# Design review of a minibinder against copper resistance protein CopC

The target is copper resistance protein CopC from Alphaproteobacteria.

Target sequence: MNHFLKLLTLVSFGTAVFSQALAHSDIEMTIPDNEAILEEVPETITIHMISKVRLTKVEMQYEDHPIVKIDISEYKKFQKEFTLTIETMGAGIYGIFWRALGQDGHPMNGSFTFTVIE

Starting binder sequence: SEDDPDLTLLVTLLKGDAAKAENPKDSQLTFRFSYDENDNFNVKVTDGNGEVLLDVSAKDPEEIERYYDMYEYVYDNRESMTFEEAREYVLAQ

Here is the predicted structure of the unmutated complex.
């Protein structure tokens, strides 16, 4: 009984670590979800991190247009959730690219995409 | 309000003669970032002997981003830059 429970705990820790690596990010969730297909361009995006971070840069690319910077100036502290206003560009593929610092100062980065159809 | 504490970040440069020195501080840089009461973003970088390499303030979001980029560049290249290269990079900012 206790050995089985200890094995489950050990697997749970290992699984959590591998799940983070497999997701290629420190992200718990995004809105829109990564690779989401939408019928309307969202006015905002939400990034929810697994742990508290300090955002240092967020960029957006619509299709093959030049990358634009997303205003993050209201977020000056370590926190888990960030809601950001994006410029609406129409139907097409949107890429979001972010950078942050963990509380121990290690830099991290990630990305997600969504597609808006007509 | 939710003020963040001062952010003090230590980077050890792992390449070159300074990284092999007996005193670990000979290969270290300390980055200090803070917001003061006027929302100025303050950046201070010192070496292991306490020499000040950079001591600046910014309010412009693009300048603040540049100082975060400076830290992240040194951190990301800490295995491929020597201490002297990192020191010269910071002095040029």
């Amino acid at each position: 009984m206790n050995h089985f429970l200890k094995l489950l705990t050990l697997v749970s820790f290992g699984t959590a670590v591998f799940s983070q690596a497999l997701a290629h990010s420190d992200i718990e969730m995004t809105i829109p979800d990564n690779e989401a297909i939408l019928e309307e361009v969202p006015e905002t995006i939400t990034i929810h991190m697994i742990s508290k971070v300090r955002l240092t840069k967020v960029e957006m690319q619509y299709e093959d247009h030049p990358i634009v910077k997303i205003d993050i100036s209201e977020y000056k502290k370590f926190q888990k959730e960030f809601t950001l206003t994006i410029e609406t560009m129409g139907a097409g593929i949107y890429g979001i690219f972010w950078r942050a610092l963990g509380q121990d100062g290690h830099p991290m980065n990630g990305s997600f995409t969504f597609t808006v159809i007509e | 309000s939710e003020d963040d504490p001062d952010l003090t970040l230590l980077v050890t440069l792992l390449k070159g003669d300074a990284a092999k020195a007996e005193n670990p501080k000979d290969s270290q840089l300390t980055f200090r970032f803070s917001y003061d009461e006027n929302d100025n973003f303050n950046v201070k970088v010192t070496d292991g002997n306490g020499e000040v390499l950079l001591d600046v303030s910014a309010k412009d979001p693009e300048e603040i981003e540049r100082y975060y980029d400076m830290y992240e560049y040194v951190y990301d290249n800490r295995e491929s830059m020597t201490f002297e290269e990192a020191r010269e990079y910071v002095l040029a900012q």

All structures and outcomes here are computed predictions, untested by experiment.

## The helix and the outlying loops

Applied to the starting design, which is the first reference, Thr8Val, Tyr68Asp and Asp76Leu are together predicted to favor binding. Binder Tyr68 hydrogen-bonds to target Arg54, whereas Asp68 forms a salt bridge with it, still touching target Thr56 but no longer Leu101. Leu76 gives up a salt bridge to target Arg99, and position 8 has no steady contact either way. Elsewhere, binder Phe41 settles against target Arg54, while binder Glu72 leaves target Leu101. Pairing the arginine with an acid may help, but no substitution is isolated. This variant becomes the reference.

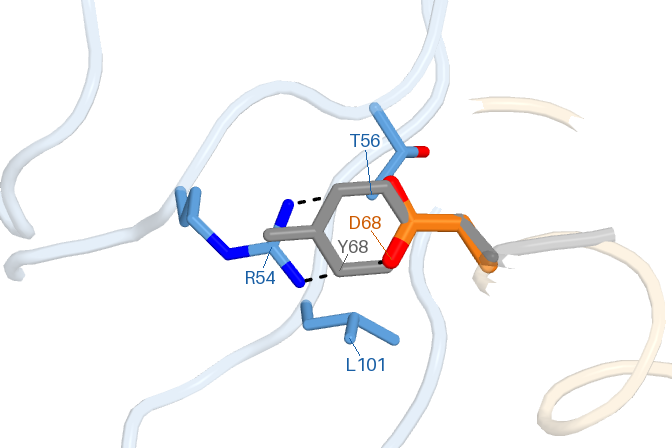
Tyr68Asp beside target Arg54, Thr56 and Leu101, with the old side chain in gray, the new one in orange and target residues in blue. Only one of the repeated predictions is pictured each time, with dashes for its possible hydrogen bonds; the text counts only contacts that most of the models share.

For Asp3Glu, predicted affinity is flat. Binder Asp3 lies in a loop without a steady partner, and the longer glutamate only grazes target Lys77, probably too lightly to matter. The reference stands.

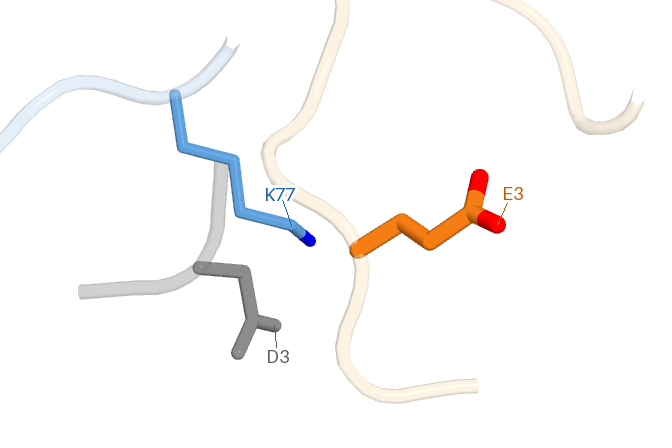
Asp3Glu near target Lys77, with the old binder overlaid on the new pose.

The model estimates that Lys15Met boosts binding. Neither side chain at this loop position has a lasting contact with the target. Binder Glu72 regains its packing against target Leu101, while binder Asp4 and Leu7 lose theirs against target Lys77 and Phe78, respectively. These shifts do not clearly explain the gain. Met15 is carried forward in the new reference.

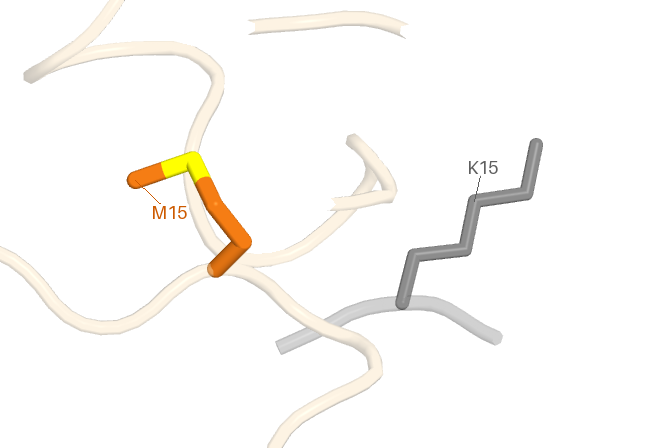
Lys15Met, with the old binder overlaid on the new pose and no target residue near enough to draw.

With Leu9Ile, Leu13Phe and Asp68Glu in place, the binder is predicted to underperform the reference. On its first strand, Leu9 rests against target Phe78 and Gly105, whereas Ile9 only brushes Leu101 and Gly105. Position 13 stays off the interface, and Glu68 keeps the salt bridge to target Arg54 and the contact with Thr56. Binder Tyr35 gains packing and a hydrogen bond with that arginine. Looser packing at position 9 is a plausible cause, though the other substitutions may contribute. None is kept.

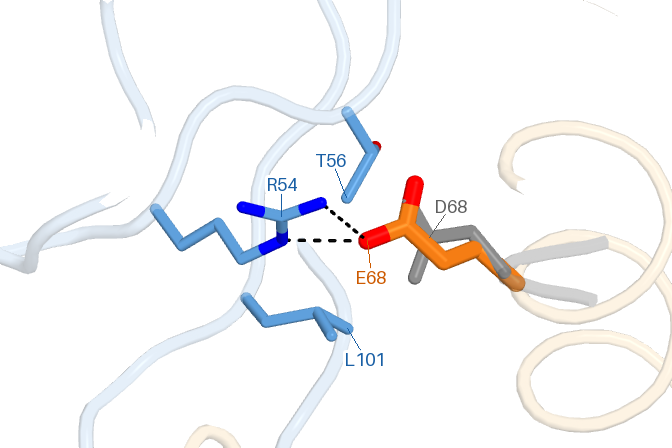
Asp68Glu beside target Arg54, Thr56 and Leu101.

Applied to the reference, Asp6Glu, Asp69Glu and Tyr75Ile are predicted to be binding-neutral. Binder Asp6 forms a salt bridge with target Lys52, hydrogen-bonds to Gln103, pairs backbone to backbone with Phe78 and touches Lys77. Glu6 retains only the last contact. Glu69 preserves the salt bridge to target Lys57, and Ile75 keeps target Pro107 but loses His106. Binder Glu72 also slips off that proline. The contacts do not explain why so many losses cost so little. The reference is unchanged.

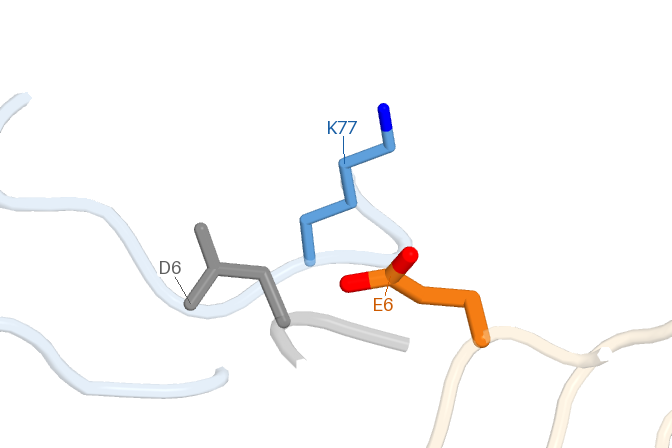
Asp6Glu near target Lys77, with the old binder overlaid on the new pose.

For Val8Ile, computed affinity stays level. Both residues on the binder's first strand merely skim target Phe78, so the added carbon appears to find nothing to fill. Val8 stays.

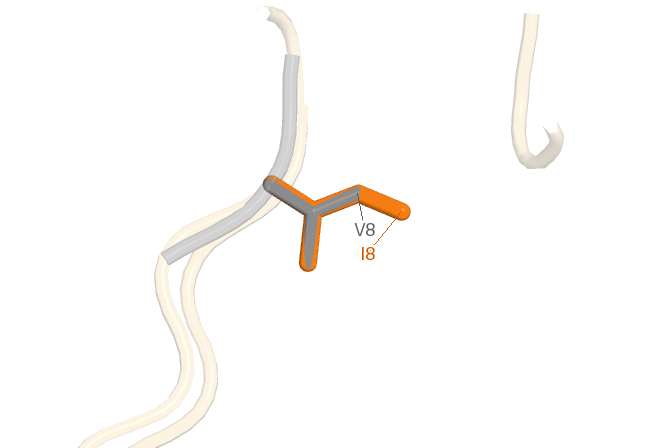
Val8Ile, with no target residue close enough to draw.

## The helix against target Arg99 to Pro107

The model estimates that Tyr71His leaves binding about the same. Like the tyrosine, binder His71 lies against target Leu101 and Gly105 and hydrogen-bonds to the Gly105 backbone, suggesting that either polar ring can do this job. Binder Tyr75 gains contact with that glycine, but binder Asp69 loses its salt bridge to target Lys57, and binder Glu72 loses its hydrogen bond to target Thr56 and its packing against Leu101. The reference keeps Tyr71.

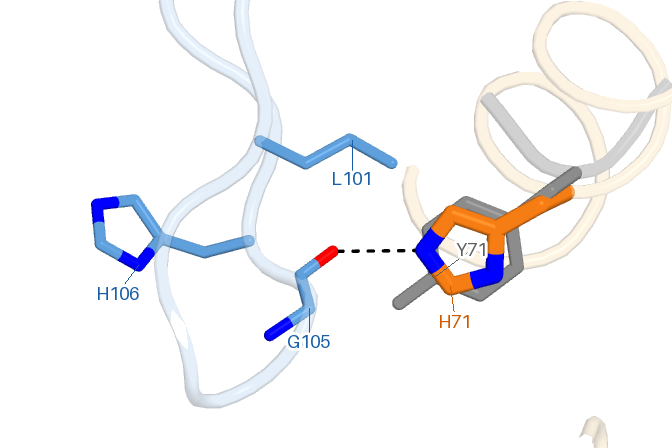
Tyr71His beside target Leu101, Gly105 and His106.

With Asp68Glu, Glu72Asp and Tyr75Met in place, the binder is predicted to fall far below the reference. Binder Glu72 forms a salt bridge with target Arg99, hydrogen-bonds to Thr56 and lies across Leu101 and Pro107. Asp72, one carbon shorter, keeps only the salt bridge. Met75 holds target Pro107 but loses His106, while Glu68 retains the aspartate's partners. Lost reach at position 72 is a reasonable inference, although it is not tested alone. The variant is dropped.

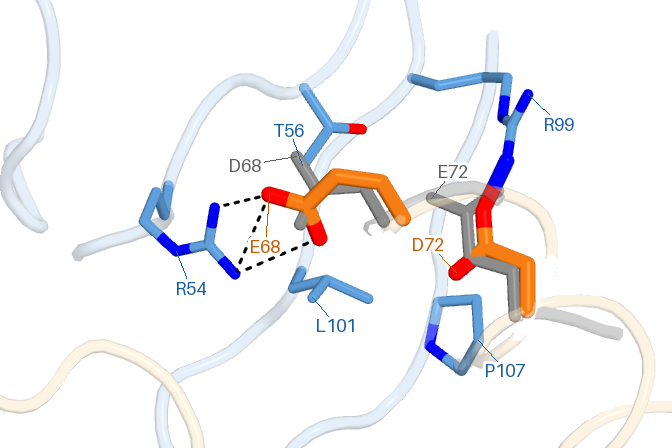
Glu72Asp and Asp68Glu among target Arg54, Thr56, Arg99, Leu101 and Pro107.

Applied together, Phe33Leu, Tyr35Arg and Tyr75Phe are neutral for predicted binding. Binder position 33 remains marginal, grazing target Arg54 and now Leu101. Arg35 still leans on target Lys76 but brings like charges together, perhaps offset by a new salt bridge from binder Asp39 to that lysine. Phe75 keeps target His106 and Pro107 and adds Gly105, which suggests that this packing does not need the hydroxyl. The reference stands.

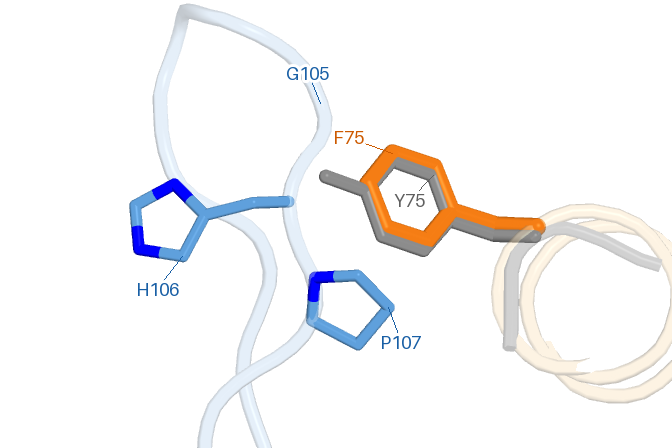
Tyr75Phe beside target Gly105, His106 and Pro107.

For Leu76Ile, predicted affinity is flat. Binder Leu76 only brushes target Pro107 and Ile76 has no steady contact, so there seems to be little to lose. Leu76 stays.

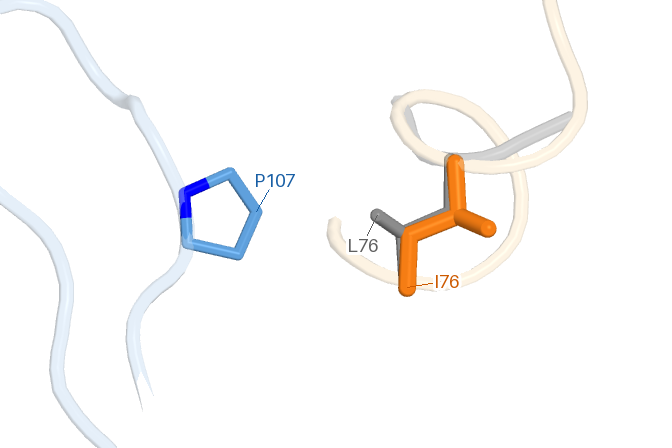
Leu76Ile near target Pro107.

## Around target Arg54 and Phe78

The model estimates that Asp39Glu, Asp68Asn and Asp69Asn together make little difference to binding. Binder Asn68 replaces the salt bridge to target Arg54 with a hydrogen bond and still touches Thr56. Asn69 loses target Lys57, while Glu39 adds a salt bridge to its packing against target Lys76. Binder Asp6 also gains packing against target Phe78. A small neutral polar residue may suffice at position 68, or the new charge pair may compensate for those lost. Nothing is carried forward.

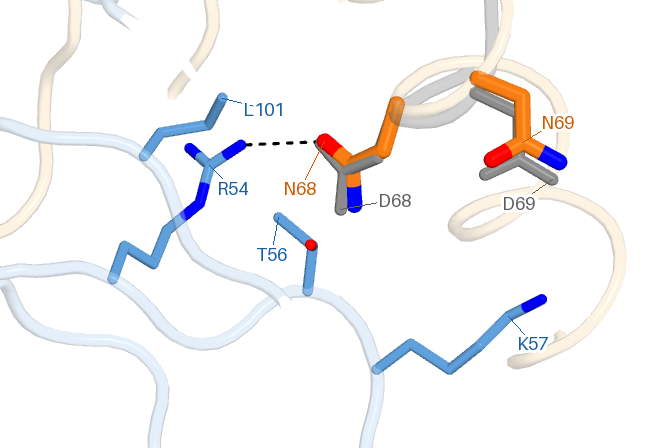
Asp68Asn and Asp69Asn beside target Arg54, Thr56, Lys57 and Leu101.

With Val74Ile in place, the binder is expected to match the reference. Neither residue at this helix position steadily engages the target, which fits the outcome of so conservative a substitution. Val74 stays.

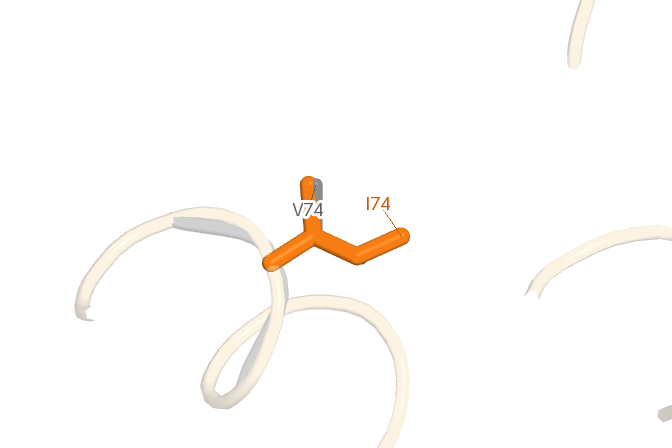
Val74Ile, with no target residue near enough to show.

Applied to the reference, Leu9Phe is predicted to disfavor binding. Binder Leu9 touches target Phe78 and Gly105, whereas Phe9 keeps Gly105 but trades Phe78 for Leu101. Both are hydrophobic, so shape is the likelier issue. The earlier Ile9 also loses target Phe78, consistent with leucine fitting this spot better than either a ring or a beta-branched chain. Leu9 is retained.

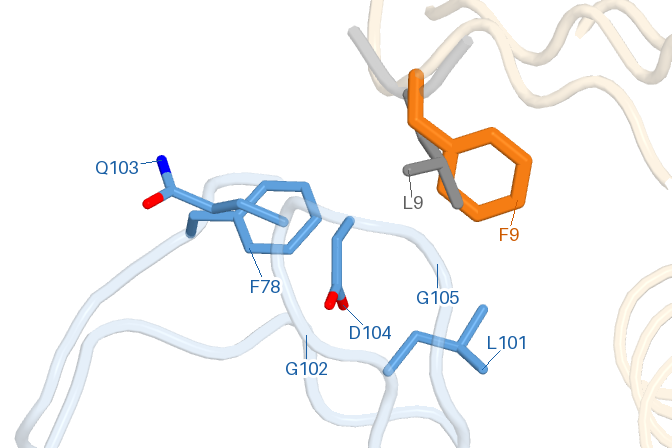
Leu9Phe beside target Phe78 and the stretch from Leu101 to Gly105.

For Asp68Trp, predicted affinity is sharply down. The tryptophan spreads over target Arg54, Thr56 and Leu101 but cannot form the aspartate's salt bridge, and a new hydrogen bond from binder Tyr35 to that arginine does not rescue it. Tyr, Asp, Glu and Asn at position 68 all give the arginine a polar partner, so losing that partner, adding bulk, or both probably accounts for the drop. Asp68 stays.

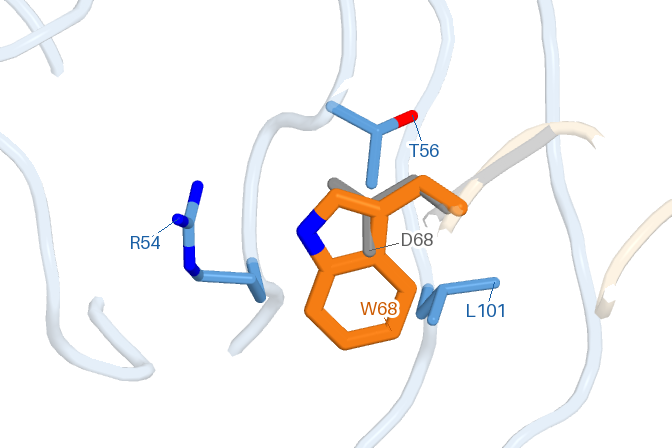
Asp68Trp beside target Arg54, Thr56 and Leu101.

## The binder's strands and their neighbors

The model estimates that Val8Ala does not appreciably change binding. Alanine skims target Phe78 just as valine and isoleucine do, so size within this range seems unimportant at binder position 8. The reference stands.

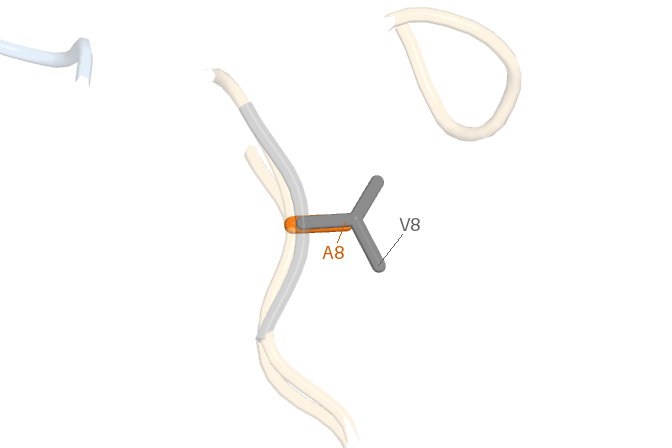
Val8Ala, with no target residue within drawing distance.

With Val11Ser, Tyr35Gly and Phe41Tyr in place, the binder is predicted to underperform the reference. Position 11 remains marginal, brushing target Asp104 but no longer Gly105. Gly35 loses the packing against target Lys76, and binder Asp39 switches from packing against that lysine to a salt bridge. Tyr41 hydrogen-bonds to target Arg54 instead of resting against it. Lost packing, or a flexible glycine within a strand, could be responsible, but the effects cannot be separated. The variant is set aside.

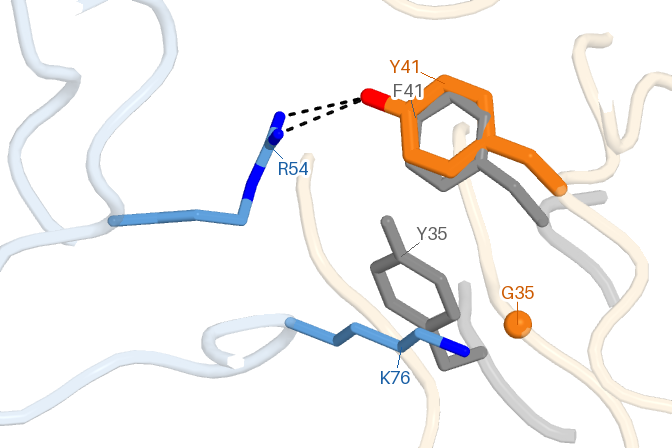
Phe41Tyr and Tyr35Gly beside target Arg54 and Lys76.

Applied to the reference, Asp6Asn, Leu9Phe and Glu72Gln are predicted to disfavor binding. Binder Asn6 keeps none of the aspartate's steady contacts, and Phe9 touches target Leu101 in place of Phe78 and Gly105. Gln72 preserves the contacts with target Thr56, Leu101 and Pro107 but, being neutral, loses the Arg99 salt bridge. Binder Asp69 picks up that arginine, and binder Val8 meets target Phe78. Because Leu9Phe is unfavorable alone, the cost of the other two substitutions remains uncertain. None is kept.

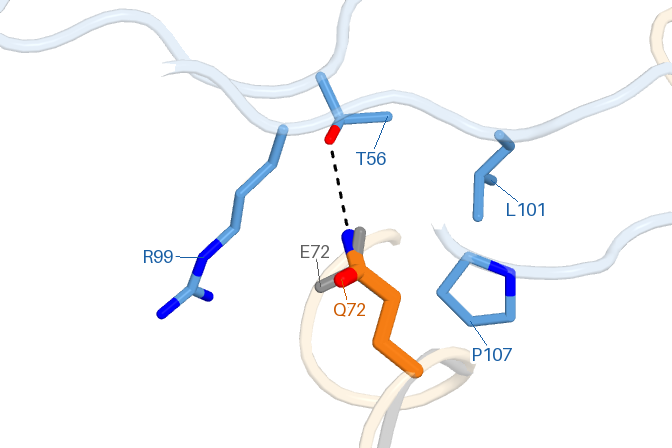
Glu72Gln among target Thr56, Arg99, Leu101 and Pro107.

## The whole interface

The best design carries Thr8Val, Lys15Met, Tyr68Asp and Asp76Leu. It is predicted to bind far better than the start, with a confidently modelled interface.

Final binder sequence: SEDDPDLVLLVTLLMGDAAKAENPKDSQLTFRFSYDENDNFNVKVTDGNGEVLLDVSAKDPEEIERYDDMYEYVYLNRESMTFEEAREYVLAQ

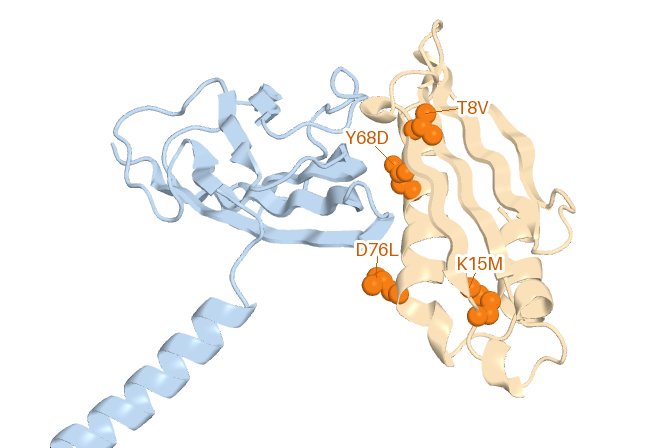
The final complex, with the target in pale blue, the binder in pale orange and side chains that differ from the start as orange spheres.

The predictions favor an acidic helix facing the target's basic side chains. Binder position 68 does best with a small polar partner for target Arg54, namely aspartate or possibly asparagine. Position 72 appears to suit glutamate, which reaches target Thr56, Arg99, Leu101 and Pro107 at once. Binder Glu65 pairs with target Lys57 and Lys69 but is never varied, while the salt bridges of binder Asp6 and Asp69 can be lost in combined variants without evident cost.

For packing, the predictions favor leucine at binder position 9, against target Phe78 and Gly105. Tyrosine or histidine serves at binder position 71, hydrogen-bonding to that glycine's backbone, and a hydrophobic residue at 75 covers target Pro107. Binder Tyr35 and Phe41 supply packing against target Lys76 and Arg54 that is probably worth preserving.

The clearest things to avoid in the binder are tryptophan at 68 and phenylalanine at 9, each predicted to weaken binding alone. Glu68, Asp72 and Gly35 are suspect only from combined variants. Conservative substitutions at 3, 8, 74 and 76 change little, though Met15 shows that a position without target contact can still improve the prediction.